Scientist: An arginine juts from a target loop, beside a helix rich in acidic residues. The protein is a DUF6292 domain-containing protein from Kutzneria, and the binder is an antibody Fv.

The target sequence: MTIDPHSQSALGLGCYVAAVAEALQIPEHAVGFEVCELSSAYFALSVRSPNFPEHDLMLLWDERYGWSIGVETDPAALPVTLAYLGGDLLPDPESVREFVEDLVHSRYPGQPDPPRFTERATLPTRLTRYAVGVTRPPR

The starting heavy and light chains: VH: EVQLQESGPSLVKPSQTLSLTCSVTGDTKSAYSLSWIRKFPGNKLEYMGYIDYLGITDYHPSLKSRISITRDTSKNQHYLQLSSVTTEDTATYYCANSRLRYWGEGTLVTVSA VL: DIVLTQSPATLSVTPGDSVSLSCRASQSISDHLHWYQQKSHESPRLLIKYASSLGSGIPSRFSGSGSGTDFTLSINSVETEDFGMYFCQQSYSDPFTFGGGTKLEIK

In silico complex, binder last:
Amino acid sequence: MTIDPHSQSALGLGCYVAAVAEALQIPEHAVGFEVCELSSAYFALSVRSPNFPEHDLMLLWDERYGWSIGVETDPAALPVTLAYLGGDLLPDPESVREFVEDLVHSRYPGQPDPPRFTERATLPTRLTRYAVGVTRPPR
Amino acid sequence: EVQLQESGPSLVKPSQTLSLTCSVTGDTKSAYSLSWIRKFPGNKLEYMGYIDYLGITDYHPSLKSRISITRDTSKNQHYLQLSSVTTEDTATYYCANSRLRYWGEGTLVTVSA
Amino acid sequence: DIVLTQSPATLSVTPGDSVSLSCRASQSISDHLHWYQQKSHESPRLLIKYASSLGSGIPSRFSGSGSGTDFTLSINSVETEDFGMYFCQQSYSDPFTFGGGTKLEIK
């Protein structure tokens, strides 16, 4: 388990996911994340790629492969991955937005194969950064 | 670290085909997908087109009849061809990643008799 | 194609001045507007993405604002290294297009 569910990094994952959702303008009910053996997040997108007009896109993150986009062609099966973002396990939210918008416009700037991130040990520290600077605005 | 480098002839005669290569290191994504941009004398930039990781291309409409963007992922290289060039195609040519965050050094191509 | 109009074409300032550069789009592009700097004999460098998000490693004296059709790049207290060309670029629709540029030069 890379992320302790009761830690600042677990809070950081929630804050990071919320920042990505805000950048994508996605409502909270379409977003979920889990802190577990392999932490992950998912975003139900209401948009489609022109190359896959019959299927809504799904935006996914996990701590092993980072961000990816797929389609769900069979509810009983795993989504078919269209692209991995690659490059960084924890890119800024606007980079994730760019990735989604590229796929919607049939521009696939990511990579076909899962990236290998060997720097996973820094993930908890990087996630904590998202929690430290985030306070509720005063009313 | 991403590195992009353009190469090819610096002088091309009118009516010939301009051919350039972009070599990529340090980024597996740019081995698959890349953009081409050119800068004319007078500092005007033109986005020429791109190729995505599926090999699908999208070209600037004004160039669509003359441009070809291809790649060889086993060599980490991308190729630009622009046919039927005129002196108006004289420019510095750049390759860049899909969101234009990393640019090559650029190569000046002069089209002259 | 979406046309981006940059103004002024040339801006002459003394180091230490604060300046604003304008980019106007021919139609709404939401916040899909990016700013680049290009110094002599260098490749373009991303400064601002999505109208207001600072690029990696870019000094905080650079900032961006705007949405829709009107966008501004601001440089607080211009430094000698900031002189050069500035371009805006839209990624709202294909093809991507650039503005005509603003030259920032020493007065």
């Amino acid at each position: 388990m890379t992320i302790d569910p009761h830690s600042q990094s677990a809070l950081g994952l929630g804050c990071y996911v919320a920042a990505v959702a805000e950048a994508l303008q996605i409502p909270e009910h379409a977003v979920g994340f889990e802190v577990c053996e392999l932490s992950s997040a998912y975003f139900a997108l209401s948009v489609r790629s022109p190359n896959f007009p019959e299927h809504d896109l799904m935006l996914l993150w996990d701590e092993r492969y980072g961000w990816s986009i797929g389609v769900e062609t069979d509810p009983a099966a795993l989504p078919v991955t269209l692209a991995y973002l690659g490059g960084d396990l924890l890119p800024d939210p606007e980079s994730v937005r760019e990735f989604v918008e590229d796929l919607v416009h049939s521009r696939y700037p990511g990579q076909p194969d899962p990236p290998r991130f060997t720097e996973r040990a820094t993930l908890p520290t990087r996630l904590t950064r998202y929690a430290v600077g985030v306070t509720r605005p005063p009313r | 670290e991403v590195q992009l480098q353009e190469s090819g002839p610096s002088l091309v005669k009118p009516s010939q085909t301009l051919s350039l290569t972009c070599s990529v290191t340090g980024d597996t994504k740019s081995a698959y997908s890349l953009s081409w941009i050119r800068k004319f004398p007078g500092n005007k930039l033109e986005y020429m087109g791109y190729i995505d990781y599926l090999g699908i291309t999208d070209y600037h409409p004004s160039l669509k009849s003359r441009i070809s963007i291809t790649r060889d992922t086993s060599k980490n290289q991308h190729y630009l061809q622009l046919s039927s060039v005129t002196t108006e195609d004289t420019a510095t040519y750049y390759c860049a990643n899909s969101r234009l965050r990393y640019w090559g050094e650029g190569t000046l191509v002069t089209v002259s008799a | 194609d979406i046309v981006l109009t940059q103004s002024p074409a040339t801006l002459s300032v003394t180091p230490g001045d604060s300046v604003s550069l304008s980019c106007r789009a021919s139609q709404s592009i939401s916040d899909h507007l990016h700013w680049y700097q290009q110094k002599s004999h260098e490749s373009p460098r991303l400064l601002i993405k999505y109208a207001s998000s600072l690029g990696s490693g870019i000094p905080s004296r650079f900032s961006g604002s705007g949405s829709g059709t009107d966008f501004t790049l601001s440089i607080n207290s211009v430094e000698t290294e900031d002189f050069g060309m500035y371009f805006c670029q839209q990624s709202y629709s294909d093809p991507f297009t650039f503005g005509g540029g603003t030259k920032l030069e020493i007065k």

Colleague: That is Arg107. Numbering runs sequentially along each chain; residues marked heavy or light are the antibody's, and the rest are the target's. All structures and binding effects here are computed, with nothing measured.

Scientist: The opening round is heavy I56N, in CDR-H2, where isoleucine grazes Asn51. What happens?

Colleague: Predicted affinity falls, and the complex has no reliable pose. So faint a contact hardly explains that. The starting antibody remains the working design.

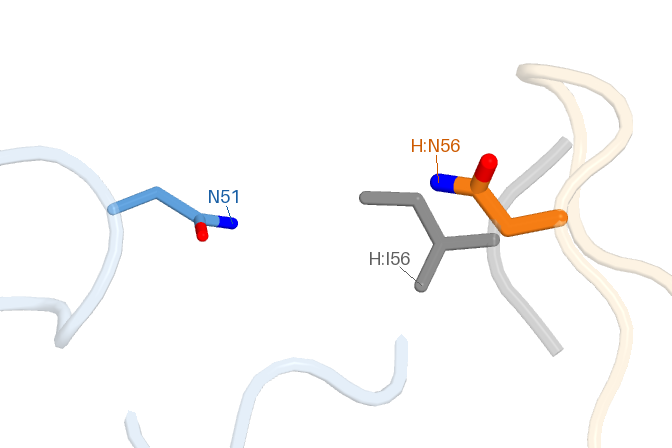
Heavy I56N near Asn51, with the old side chain gray, the new one orange and target residues blue. The close-ups each come from a single predicted structure, whose polar contacts are dashed; some don't hold up in repeat predictions, and the text doesn't count them.

Scientist: Next come heavy D52N, light H32Y and light D94Y together. Heavy Asp52 lies against Tyr108, light His32 hydrogen-bonds to Glu101, and light Asp94 pairs with Arg107.

Colleague: The variant comes out far behind in the prediction, with its placement uncertain. Lost polar pairings may contribute, but no single mutation can be blamed.

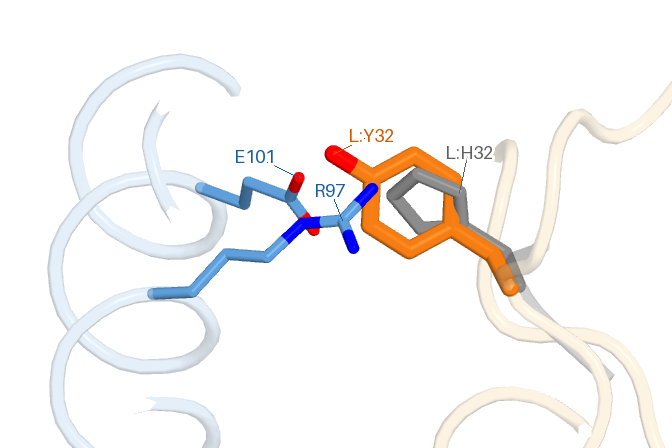
Light H32Y near Arg97 and Glu101, with the variant overlaid on the earlier pose.

Scientist: What about heavy S98L, in CDR-H3? The serine rests on Pro109.

Colleague: Predicted affinity drops sharply, and no convincing pose emerges. Leucine may be too bulky so near the target loop.

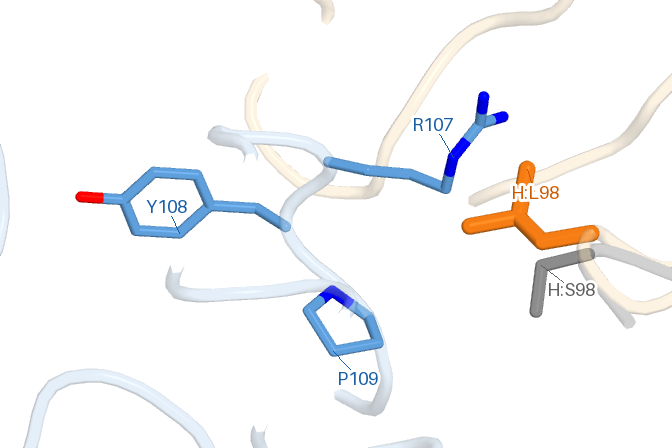
Heavy S98L with Arg107, Tyr108 and Pro109.

Scientist: And heavy D52Y, replacing the aspartate against Tyr108?

Colleague: It lands far behind in the prediction, without a dependable pose. An aromatic ring perhaps crowds a spot that suits aspartate.

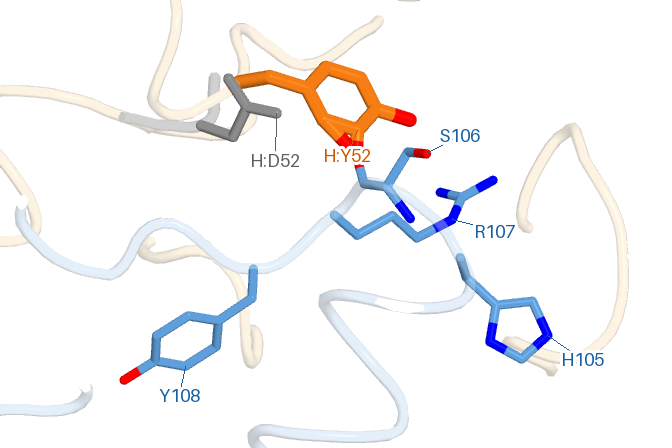
Heavy D52Y beside the target stretch from His105 to Tyr108.

Scientist: Heavy Ser35, in CDR-H1, has no lasting target contact. What does heavy S35D do?

Colleague: Predicted affinity rises, and this becomes the working design. The aspartate forms a salt bridge with Arg107, so complementary charge probably helps. Elsewhere, light Lys49 gains a bridge to Glu98, and heavy Arg99 settles against Asp102.

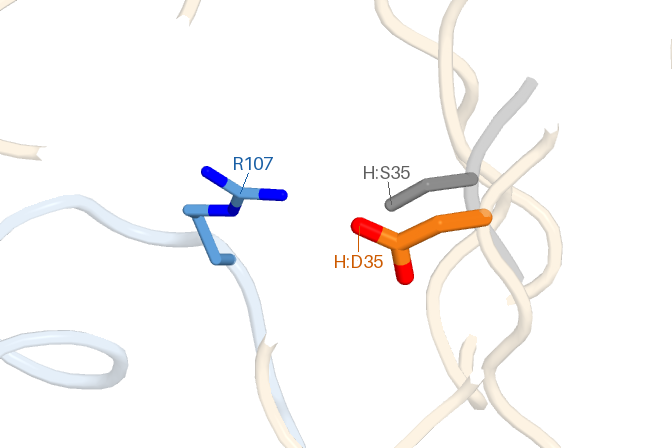
Heavy S35D with Arg107.

Scientist: Then heavy L54R, in CDR-H2, where leucine leans on Tyr108?

Colleague: That comes out ahead in the prediction and is carried forward. Arginine keeps the Tyr108 contact and hydrogen-bonds to the Ser106 backbone, so its long stem and polar tip both seem useful. Salt bridges also appear from heavy Asp58 to Arg107 and from heavy Arg99 to Glu101.

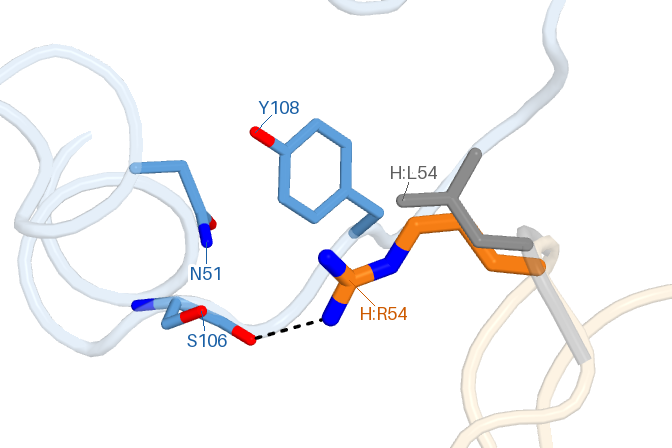
Heavy L54R with Asn51, Ser106 and Tyr108.

Scientist: Now heavy D52T, D58S and R101K together. Heavy Asp52 touches Tyr108 and bonds to its backbone, heavy Asp58 pairs with Arg107, and heavy Arg101 binds Ser95 and Glu98.

Colleague: Predicted affinity falls steeply, and the docking becomes uncertain. Each mutation disturbs a polar contact, but their effects cannot be separated.

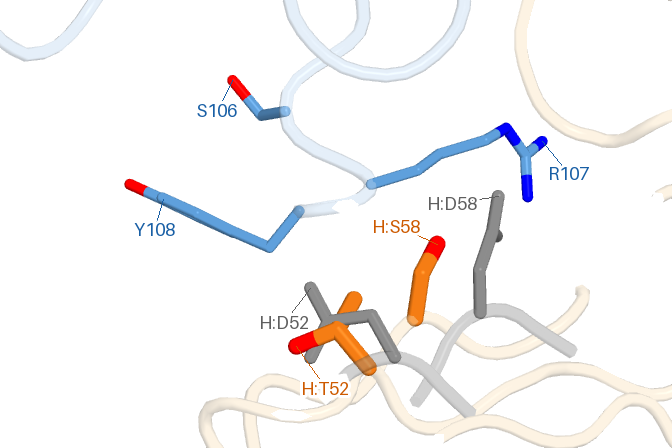
Heavy D52T and D58S with Ser106, Arg107 and Tyr108.

Scientist: How about heavy R54K, heavy S98L and light H32Y? The old residues, respectively, engage Ser106 and Tyr108, brush Glu98, and bond to Glu101.

Colleague: The combination finishes far behind in the prediction, with no trustworthy pose. Heavy S98L did that alone on the starting design, so it could suffice, though the others may contribute.

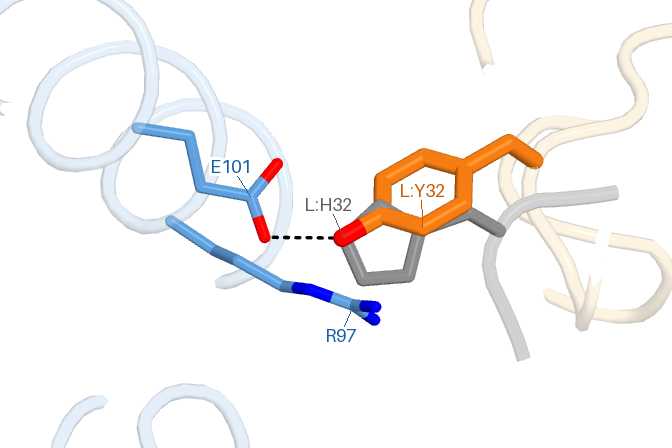
Light H32Y with Arg97 and Glu101.

Scientist: Heavy Arg99, in CDR-H3, lies against Glu98 and bridges Glu101 and Asp102, though close to the like charge of Arg107. What does heavy R99K give?

Colleague: A large fall in predicted affinity, and no settled pose. Lysine keeps the charge, so arginine's reach and broad hydrogen-bonding tip probably matter too.

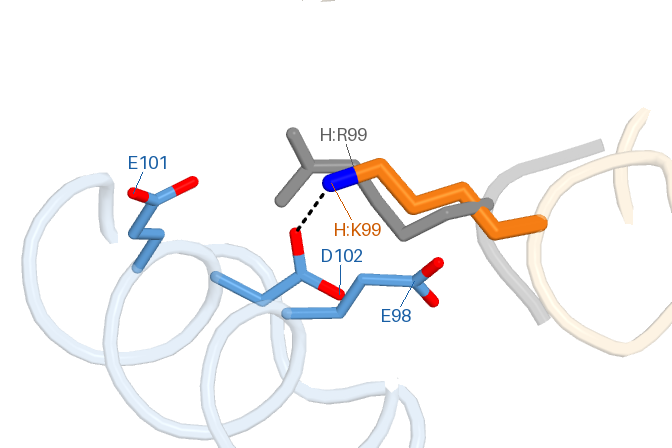
Heavy R99K with Glu98, Glu101 and Asp102.

Scientist: And heavy R99I, putting a hydrophobic residue among those acids?

Colleague: It trails far behind in the prediction. Isoleucine touches Asp102 and Arg107 but cannot form salt bridges. The pose shifts, heavy Asp52 and Tyr53 lose their bonds to the Tyr108 backbone, and heavy Asp27 nears the like-charged Asp88. The arginine may help hold the whole antibody in register.

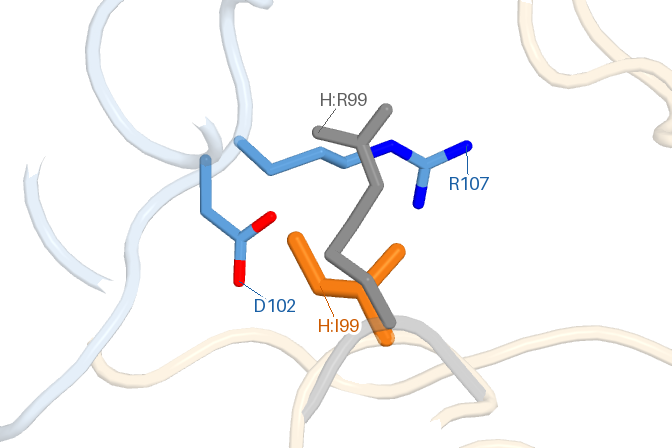
Heavy R99I with Asp102 and Arg107, with the old binder overlaid on the new pose.

Scientist: Heavy R99Q swaps the same acid-binding arginine for a neutral, polar residue.

Colleague: Predicted affinity falls a long way. Glutamine hydrogen-bonds to Asp102 and the Glu98 backbone, while light Tyr50 loses its bond to Glu101. Neutral bonds apparently cannot replace the salt bridges.

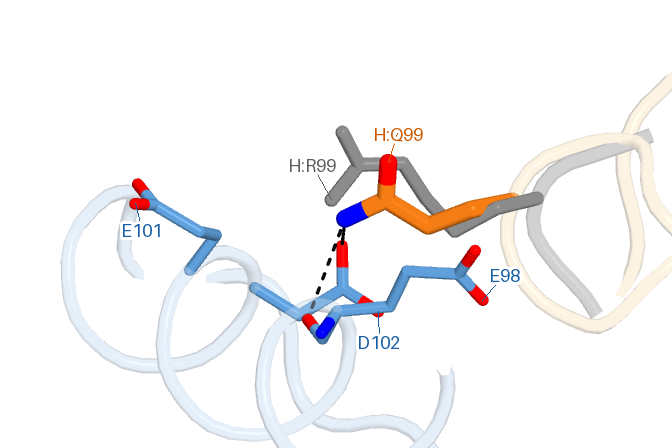
Heavy R99Q with Glu98, Glu101 and Asp102.

Scientist: What about heavy R54K alone, where arginine meets Tyr108 and the Ser106 backbone?

Colleague: It comes out behind in the prediction. Lysine still touches Tyr108, but the Ser106 bond disappears, as does heavy Arg99's bridge to Glu101. Leucine also lacked that bond, suggesting it matters more than charge alone.

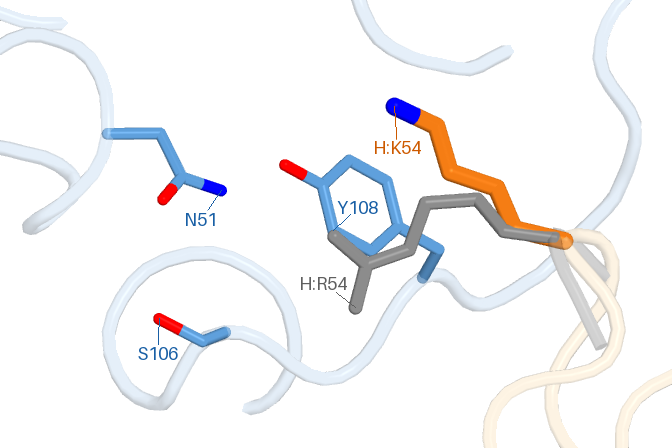
Heavy R54K with Asn51, Ser106 and Tyr108.

Scientist: Heavy R99G removes the side chain that meets Glu98, Glu101 and Asp102. The result?

Colleague: Predicted affinity plunges. Glycine only skims Glu98, light Lys49 and Tyr50 stop packing against that residue, and light Tyr50's bond to Glu101 goes. Heavy Arg99 seems to support its neighbours' contacts as well.

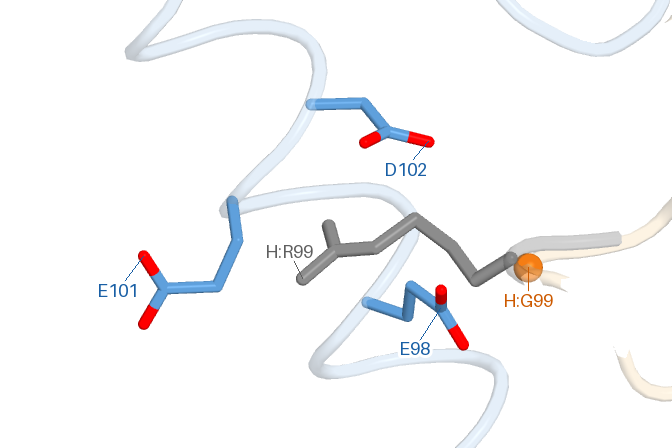
Heavy R99G with Glu98, Glu101 and Asp102.

Scientist: In CDR-H1, heavy Tyr32 covers Gln111 and Pro112. How does heavy Y32K fare?

Colleague: The prediction puts it far behind. Lysine scarcely reaches Gly110 and Pro112; heavy Asp52 loses its Tyr108 backbone bond and heavy Arg99 its Glu101 bridge. A flat ring probably suits the proline better than a flexible, charged chain.

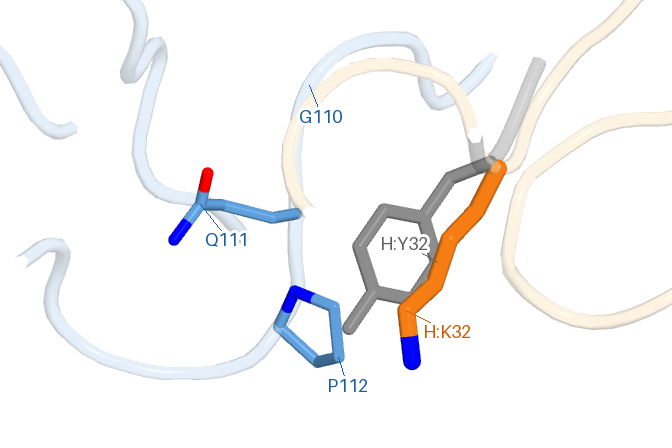
Heavy Y32K with Gly110, Gln111 and Pro112.

Scientist: And heavy R101Y, in CDR-H3? The arginine bonds to Ser95 and pairs with Glu98.

Colleague: Predicted affinity falls heavily, leaving the pose in doubt. Tyrosine offers this acidic patch no positive charge, a plausible cause.

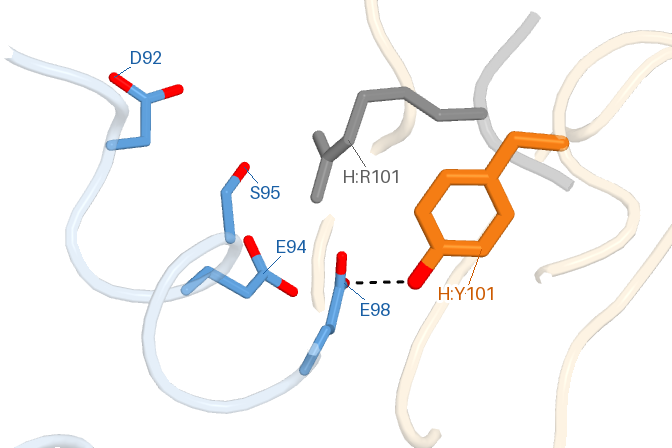
Heavy R101Y with Asp92, Glu94, Ser95 and Glu98.

Scientist: Next are heavy Y53F, light Y92L and light F96Y. Heavy Tyr53 bonds to the Leu82 backbone and nestles among Ala83, Tyr108 and Gly110 through Pro112. In CDR-L3, light Tyr92 has no regular contact, and light Phe96 grazes Arg107.

Colleague: Predicted affinity rises, making this the working design. Heavy Phe53 gives up the Leu82 bond but adds Pro109 to its packing and keeps the backbone bond with Tyr108. Light Tyr96 hydrogen-bonds to Arg107, while light Leu92 makes no steady contact. Either new contact could help, but the credit cannot be divided.

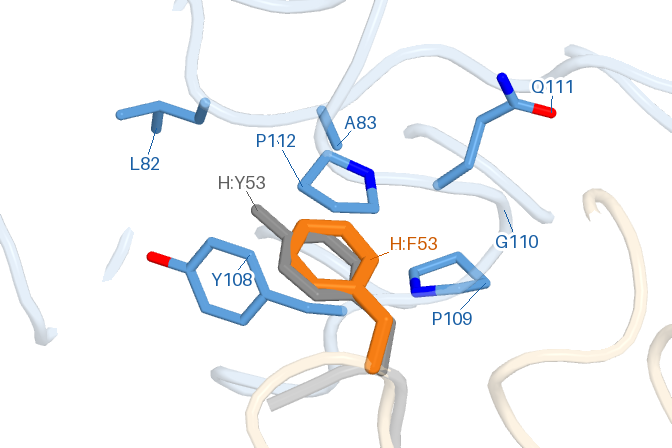
Heavy Y53F with Leu82, Ala83 and Tyr108 through Pro112.

Scientist: What about light K49L? That framework lysine lies against Glu98 and forms a salt bridge with it.

Colleague: The variant comes out behind in the prediction. Leucine touches Glu94 instead, probably a poor exchange for a charge pair.

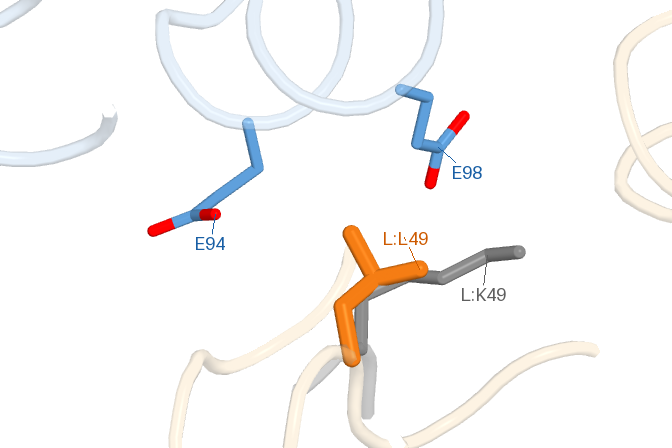
Light K49L with Glu94 and Glu98.

Scientist: Which design is best overall?

Colleague: The one carrying heavy S35D, Y53F and L54R with light Y92L and F96Y. It is far ahead of the start in the prediction, with a confidently modelled interface.

Its sequences are: VH: EVQLQESGPSLVKPSQTLSLTCSVTGDTKSAYSLDWIRKFPGNKLEYMGYIDFRGITDYHPSLKSRISITRDTSKNQHYLQLSSVTTEDTATYYCANSRLRYWGEGTLVTVSA VL: DIVLTQSPATLSVTPGDSVSLSCRASQSISDHLHWYQQKSHESPRLLIKYASSLGSGIPSRFSGSGSGTDFTLSINSVETEDFGMYFCQQSLSDPYTFGGGTKLEIK

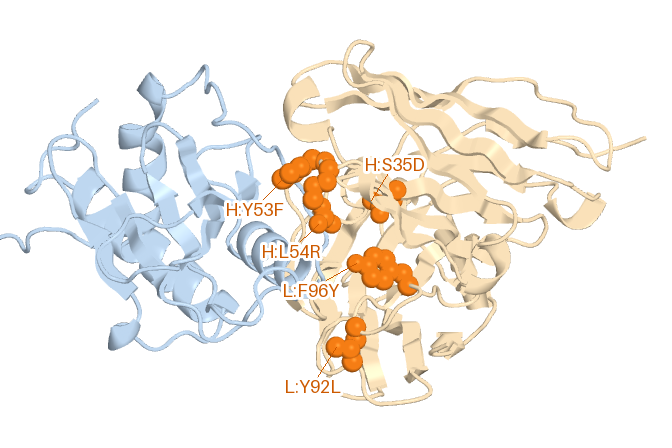
The final complex, with the target pale blue, the binder pale orange and side chains differing from the start as orange spheres.

Scientist: So what does this target want from a binder?

Colleague: Along the acidic helix, the predictions favor positive side chains: arginine specifically at heavy 99 for Glu101 and Asp102, with heavy Arg101 and light Lys49 for Glu98. Light His32 and Tyr50 bond to Glu101, and light Asp31 pairs with Arg97.

On the loop, they favor aromatic rings at heavy 32 and 53 around Pro112, heavy Asp52 at the Tyr108 backbone, and heavy Arg54 reaching the Ser106 backbone. Near Arg107 they favor polar partners, namely heavy Asp35 and possibly light Tyr96, although the aspartate's salt bridge is not evident in the final model.

They argue against bulk at heavy 52 and 98, asparagine at heavy 56, and removing positive charge opposite the helix. Even lysine is a poor substitute for arginine at heavy 54 and 99.